# Antibody Fv substitutions against an HNH nuclease domain-containing protein

The target was an HNH nuclease domain-containing protein from Pseudomonadota, possibly a single domain of the full protein.

Target sequence: MSRTTEAERLVVQRVGQGIFREALLAYWGGRCPMTGISDPALLRASHIVPWSQCDNDAHRLDVHNGLLLSALWDAAFDAGLVSFTDDGSVLFSSKLTPDARGVLTSCSTDKLCGLTGAHAVNLRRHRQMYGFCD

Starting Fv: VH: EVQLVESGGGLVQPGGSLRLSCAASGFTFDESQMHWVRQAPGKGLEWVGWIFVGTRNTNYADSVKGRFTISADTSKNTAYLQMNSLRAEDTAVYYCARAAFLLDESGVLALFIDYWGQGTLVTVSS VL: DIQMTQSPSSLSASVGDRVTITCRASQDIDDILAWYQQKPGKAPKLLIYSASSRPSGVPSRFSGSGSGTDFTLTISSLQPEDFATYYCQQGGAWRSTFGQGTKVEIK

Backbone model:
Amino acid sequence: MSRTTEAERLVVQRVGQGIFREALLAYWGGRCPMTGISDPALLRASHIVPWSQCDNDAHRLDVHNGLLLSALWDAAFDAGLVSFTDDGSVLFSSKLTPDARGVLTSCSTDKLCGLTGAHAVNLRRHRQMYGFCD
Amino acid sequence: EVQLVESGGGLVQPGGSLRLSCAASGFTFDESQMHWVRQAPGKGLEWVGWIFVGTRNTNYADSVKGRFTISADTSKNTAYLQMNSLRAEDTAVYYCARAAFLLDESGVLALFIDYWGQGTLVTVSS
Amino acid sequence: DIQMTQSPSSLSASVGDRVTITCRASQDIDDILAWYQQKPGKAPKLLIYSASSRPSGVPSRFSGSGSGTDFTLTISSLQPEDFATYYCQQGGAWRSTFGQGTKVEIK
């Protein structure tokens, strides 16, 4: 149980996150479902339940525990400034400034399509983590 | 238990069309990736394409792209392969298959086909 | 697309023999490789996933190894029910390809 074991765990984590991104790109068709942006450099593989809070490795790498979001939407979602209902309606935190909300909404759909029951389970945990109402 | 039952195969003339069905049970269909794989008589396996049922996103082998369309109906737990502009080289047994994320002992999770249907024969002949 | 090349194309072996089948990928696929067994007139069956992991119900005489580009399926003691065609498959989120197959026949 040495530094070598720690380095091996970090390498496995990085490989797992790459696999997760590739799976999300395929699942979401290479586009952010909120903005339609398809430039890979502007897309992020966003965990719904964060990597560190997942129950096990199957949960960490499940495409139903992920969204493919543009950089701004990912930052907002990861920080708990936005969330989604089970059917994909956007929820905004009161902490989000009016200017930022205006930017997020100006070129975005108002509903996230493509969600499943498995997404809903993860989204409920996201809402609970960040204090959103059901 | 997981079951996949293909139907709709038969004899069709070149240039014709045929739609195959794959009735699924024993798993949560809208959370699955479904594949079509074919095997020409006496030949090996050839991947045709897949669909992620939840988003309806698909991918296809180059040999069928533009001619074949994979779709899914979640109310019927059924995947479809619509085959248009059929050619003699499309003659094969067509399998539907489910892929699942499988976790290895190193903690890596990836998609692998873990269940296959029994196949349905499509013959394209004049 | 990633080409998968199996060797040999066929082999003859006796019950009890150790059989080794290889699969080479045209580029690095890490350990994202599966092995399937197919008997005549039947659908393929998953034998090995992630290069070396054996699903429940697959006999322990089947083992897989390798990573990167070179992979091996080994049957440690061939049984009568193991005479079949074996395929490797590279997976991944985008596209999939199969090897051309290896037919294992009774000697």

The site comprised a helical stretch from Ile19 to Trp28 and neighboring patches around Leu61 to His64 and Gly114 to Ala118. Numbering is sequential along each chain, and antibody residues are marked heavy or light. No antibody was made or assayed; all structures and binding effects are predictions. Each round modified the reference, the best design up to that point.

## CDR-H2 and CDR-H3

Round 1 introduced heavy F52A, at a phenylalanine that lay against target Ala26 and Tyr27. Predicted affinity was far lower, and the starting design remained the reference. The variant could not be placed reliably. A methyl group probably left bare the surface that the ring had covered.

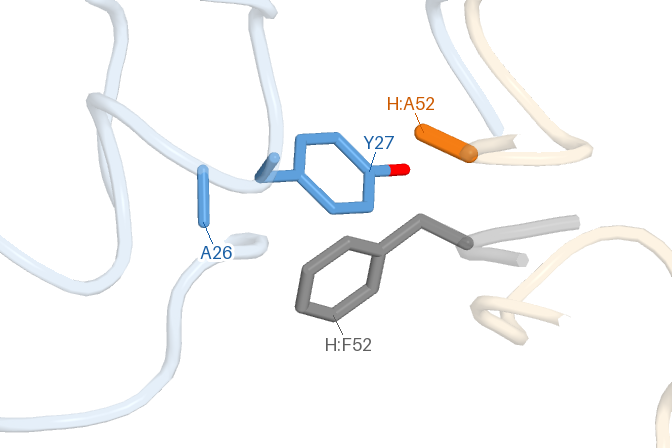
Heavy F52A near target Ala26 and Tyr27, with the old side chain gray, the new one orange and target residues blue. Dashes in these pictures mark polar contacts in a single prediction; some don't hold up in repeat predictions, and the text doesn't count them.

In round 2, heavy L109E replaced a leucine contacting target Ala58 and Leu61. This variant was predicted to bind much worse and was dropped. Its position was uncertain, but a carboxylate would be costly to bury against these nonpolar side chains.

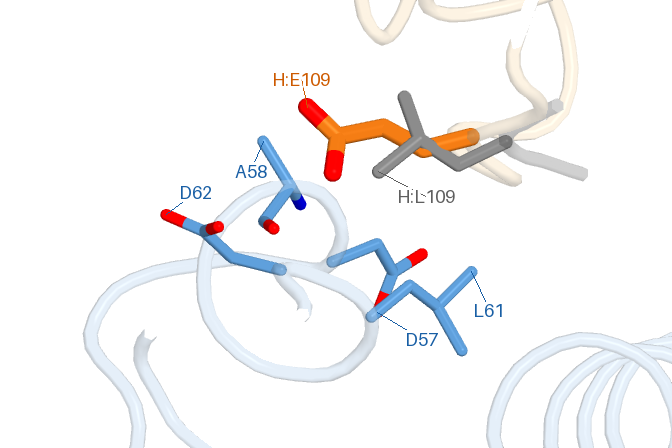
Heavy L109E with target Asp57, Ala58, Leu61 and Asp62.

Heavy N57L, in round 3, removed an asparagine hydrogen-bonded to the backbone of target Tyr27. Predicted affinity fell sharply, so the asparagine stayed. No dependable complex emerged. Leucine is similar in size but has no side-chain amide, suggesting that the polar contact mattered.

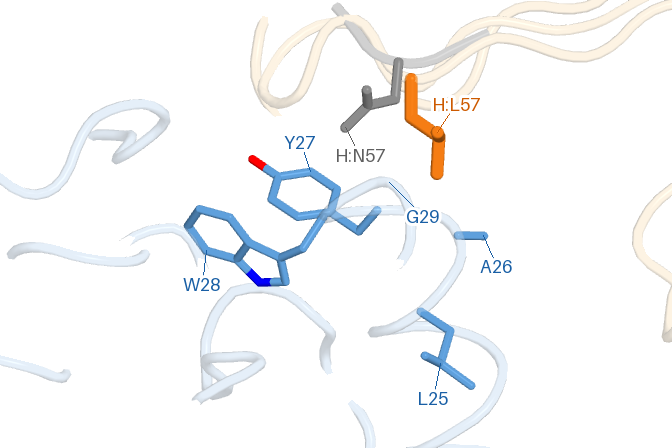
Heavy N57L, overlaid on the earlier pose, with target Leu25 to Gly29.

Round 4 made heavy T55P. The threonine touched target Tyr27 and Trp28 and hydrogen-bonded to the Tyr27 backbone. The variant was predicted to bind better and became the reference. Proline gave up the hydrogen bond but kept both aromatic neighbors; its compact ring may have fitted them while stiffening the loop.

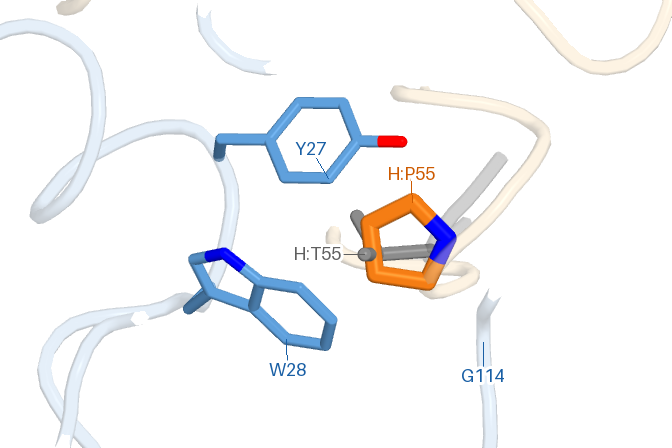
Heavy T55P with target Tyr27, Trp28 and Gly114.

## Heavy and light contacts around the Ile19 to Trp28 stretch

Round 5 combined heavy P55W + heavy F101L + light W94L. The original residues contacted target Tyr27 and Trp28, Ala23 and Val63, and Leu25 and Ala26, respectively. Predicted affinity was much lower, and the set was discarded. With three contacts altered and no trustworthy placement, the loss could not be assigned to one substitution.

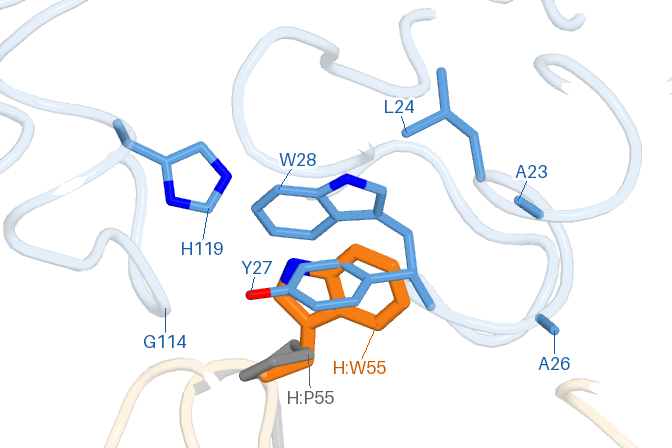
Heavy P55W, overlaid on the earlier pose, near target Ala26, Tyr27 and Trp28.

Round 6 examined heavy F101E, again replacing the ring beside target Ala23 and Val63. Predicted affinity was essentially unchanged, and the reference kept phenylalanine. The glutamate hydrogen-bonded to the Val63 backbone but also touched the like-charged target Asp62, effects that may have offset each other. Heavy Leu103 gained contact with target Ala58, while heavy Glu31 lost target His64.

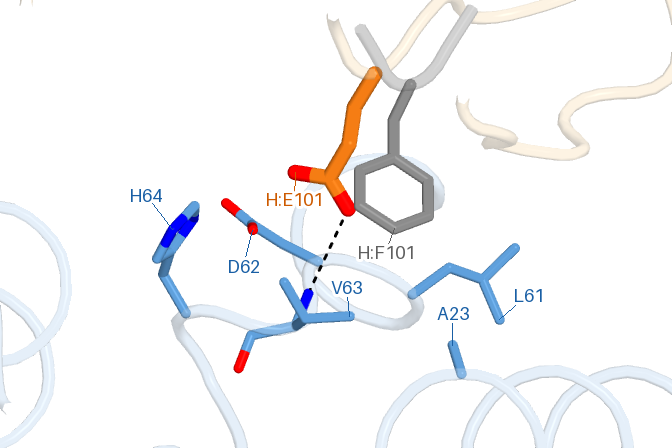
Heavy F101E with target Ala23, Asp62 and Val63.

In round 7, heavy G54Q added a side chain where glycine had only grazed target Tyr27, Gly114 and Thr116. The variant was predicted to bind worse and was not kept. Glutamine reached target Gly114, Leu115 and Thr116, hydrogen-bonding to the Leu115 backbone. However, heavy Pro55 lost target Trp28, and heavy Asn57 switched its backbone partner from target Ala26 to Tyr27. The new contacts may have come at the cost of displacing the loop.

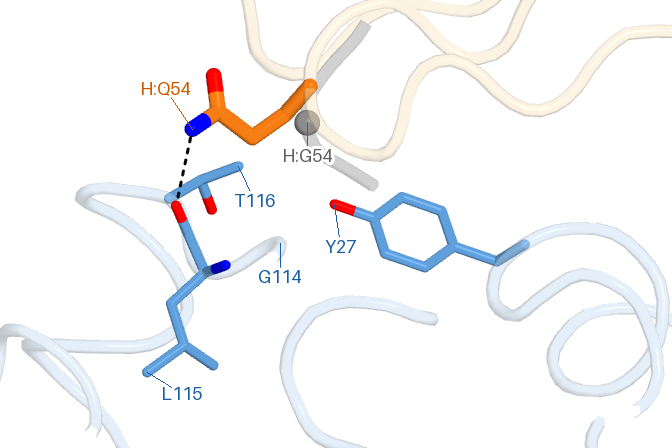
Heavy G54Q with target Tyr27, Gly114, Leu115 and Thr116.

Light A93L, in round 8, enlarged an alanine in marginal contact with target Glu22, Ala23 and Ala26. Predicted affinity was far higher, making this the new reference. Leucine settled against Glu22 and Ala23, probably filling a gap over the helix and burying nonpolar surface, with no contacts lost elsewhere.

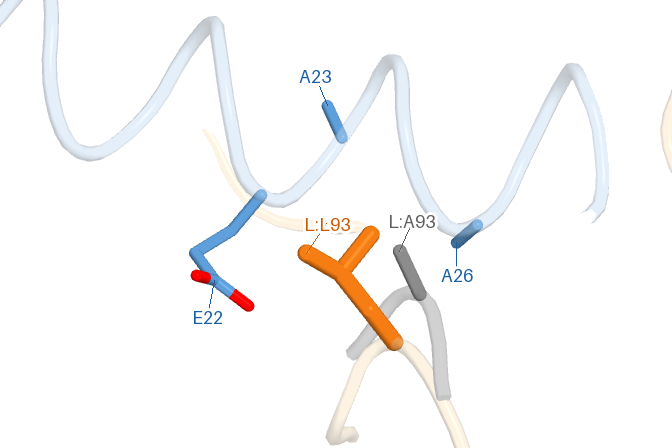
Light A93L with target Glu22, Ala23 and Ala26.

## CDR-H1 and neighboring heavy-chain loops

Round 9 introduced heavy D30Y + E31L + L103G. Heavy Asp30 touched target Thr116; heavy Glu31 touched target His64, Thr116 and Ala118 and hydrogen-bonded to the Ala118 backbone; heavy Leu103 only brushed target Ala58. The combination was predicted to bind far worse and was rejected. Its placement was unresolved. Loss of the polar CDR-H1 pair was a plausible cause, although the new glycine could also have loosened CDR-H3.

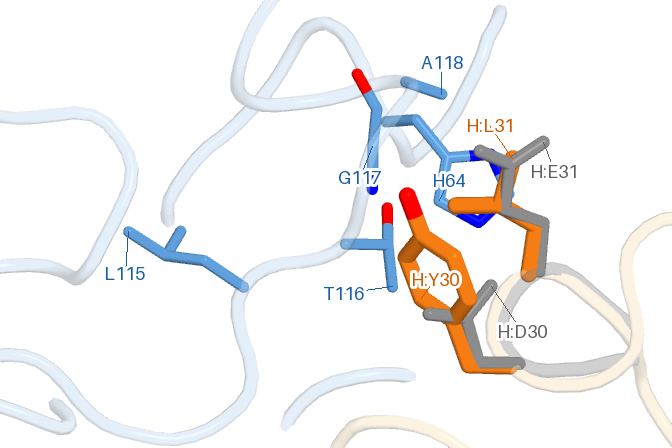
Heavy D30Y + E31L, overlaid on the earlier pose, with target His64 and Leu115 to Ala118.

In round 10, heavy F52W enlarged the ring lying against target Ala26 and Tyr27. Predicted affinity stayed about level, and the reference stood. Tryptophan kept Tyr27 and exchanged Ala26 for target Val63. Taken with round 1, this suggested that either aromatic ring supplied enough bulk.

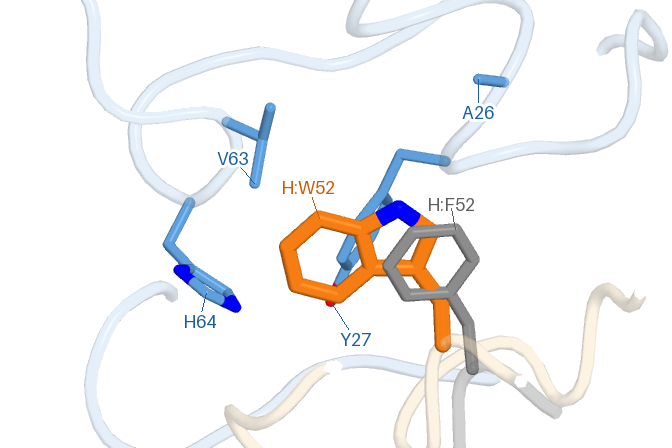
Heavy F52W with target Ala26, Tyr27, Val63 and His64.

Round 11 made heavy D30N + E31F + G107F, changing the acidic pair near target His64, Thr116 and Ala118 and a glycine at the edge of target Leu61. Predicted affinity was much lower, and none was retained. No convincing binding mode was found. As in round 9, heavy Glu31 had become hydrophobic, but a bulky residue at heavy 107 could equally have distorted CDR-H3.

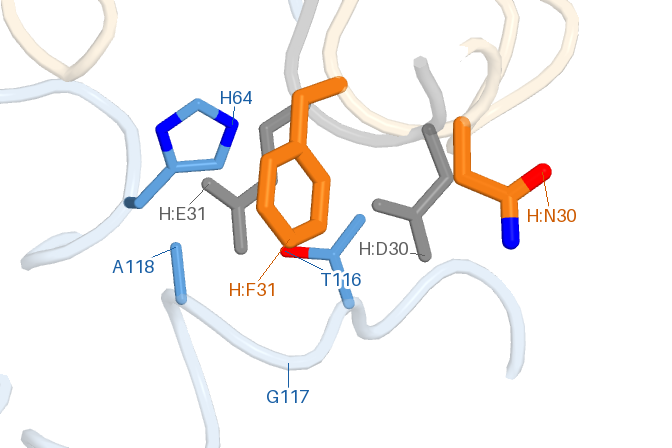
Heavy D30N + E31F with target His64, Thr116, Gly117 and Ala118.

## CDR-H3 and CDR-L3

Round 12 combined heavy A100E + heavy L102I + light W94Y. Neither heavy residue had a consistent target contact, whereas light Trp94 touched target Leu25 and Ala26. Predicted affinity was higher, and all three entered the reference. Tyrosine retained only Ala26, and the new heavy residues still made no stable contact. Heavy Leu109 moved from target Leu61 to Ile19, while heavy Leu103 picked up Leu61. CDR-H3 may have settled more favorably, but no single substitution could be credited.

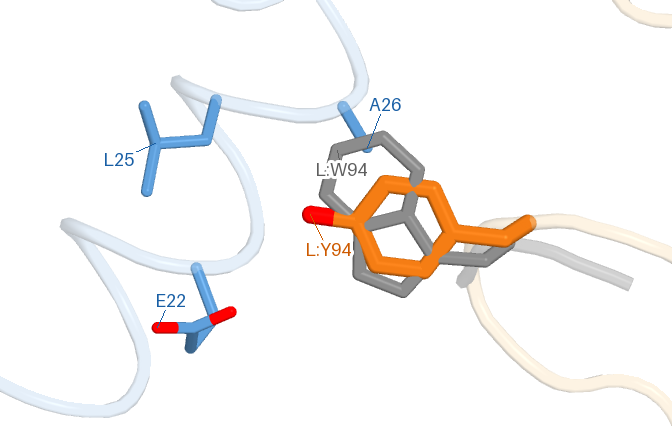
Light W94Y with target Glu22, Leu25 and Ala26.

## CDR-H2 and its surroundings

Heavy P55L, in round 13, replaced the proline against target Tyr27 and Trp28. The variant was predicted to bind far worse, and proline stayed. No reliable structure of the complex resulted. Because threonine had been tolerated, leucine's greater bulk seemed a likelier cause than the loss of rigidity alone.

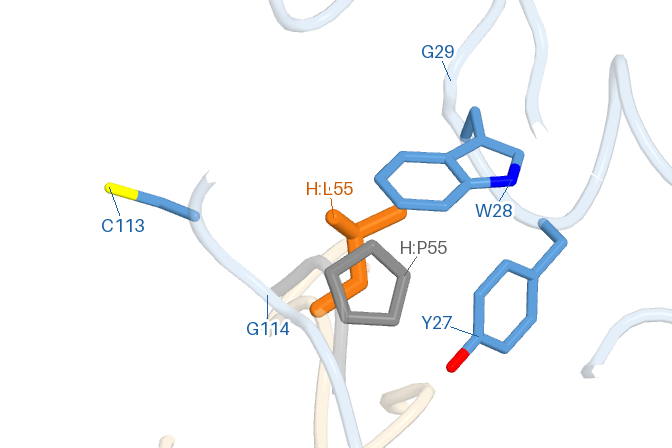
Heavy P55L with target Tyr27, Trp28, Gly29 and Gly114.

Round 14 introduced heavy Q33N + F52W + D104S. Of the replaced residues, only heavy Phe52 steadily contacted the target, at Ala26 and Tyr27. This variant was predicted to bind better and became the reference. Tryptophan touched Tyr27, while the other two new residues remained without steady contacts. Heavy Asp30 gained a hydrogen bond to the target Gly117 backbone, heavy Leu109 added target Glu22 and Ala23, and heavy Leu103 lost target Leu61. Since F52W alone had been neutral in an earlier reference, the gain may have arisen from the other substitutions or from the combination.

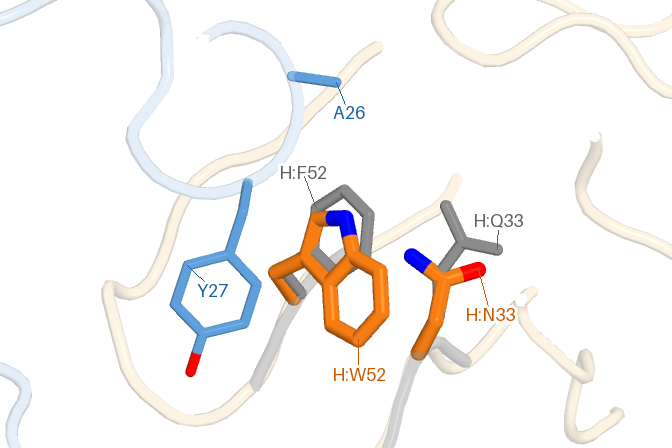
Heavy Q33N + F52W with target Ala26 and Tyr27.

Round 15 placed heavy P55Y at the proline adjoining target Tyr27 and Trp28. Predicted affinity dropped steeply, leaving the reference unchanged. The variant had no well-defined position on the target. Its large ring probably exceeded the available space, consistent with leucine in round 13 and the tryptophan-containing set in round 5.

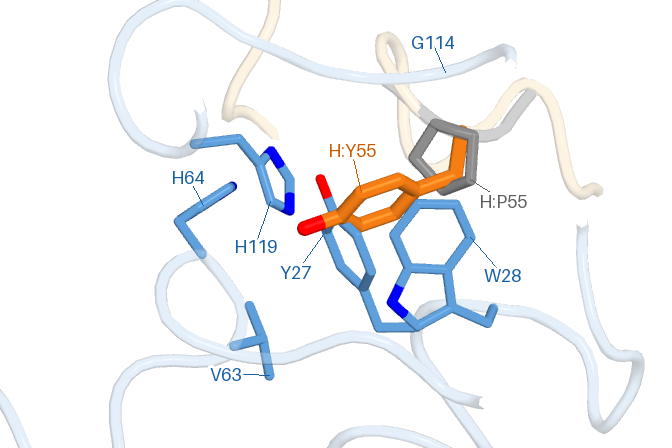
Heavy P55Y, overlaid on the earlier pose, near target Tyr27, Trp28 and Gly114.

## The resulting interface

The best design was that of round 14, carrying heavy Q33N + F52W + T55P + A100E + L102I + D104S and light A93L + W94Y. Its interface was modelled with confidence, and it was predicted to bind far better than the starting Fv.

Final Fv: VH: EVQLVESGGGLVQPGGSLRLSCAASGFTFDESNMHWVRQAPGKGLEWVGWIWVGPRNTNYADSVKGRFTISADTSKNTAYLQMNSLRAEDTAVYYCARAEFILSESGVLALFIDYWGQGTLVTVSS VL: DIQMTQSPSSLSASVGDRVTITCRASQDIDDILAWYQQKPGKAPKLLIYSASSRPSGVPSRFSGSGSGTDFTLTISSLQPEDFATYYCQQGGLYRSTFGQGTKVEIK

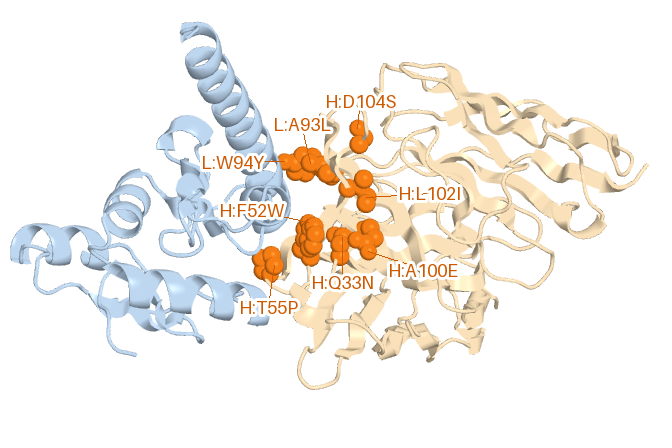
The final complex, with the target pale blue, the Fv pale orange and side chains differing from the start as orange spheres.

The predictions favored nonpolar coverage of the target helix from Ile19 to Ala26, supplied by leucines at light 93, heavy 103 and heavy 109 and an aromatic residue at light 94. Around target Tyr27 and Trp28, they favored an aromatic ring at heavy 52, a compact proline at heavy 55, and asparagine at heavy 57 to hydrogen-bond with the backbone. Heavy Asp30 and Glu31 bonded to the backbone of target Gly117 and Ala118 and appeared worth keeping, although neither was varied alone. Heavy 101 accepted either phenylalanine or glutamate.

The predictions disfavored alanine at heavy 52, glutamine in place of heavy Gly54, bulky residues at heavy 55, leucine at heavy 57 and glutamate at heavy 109.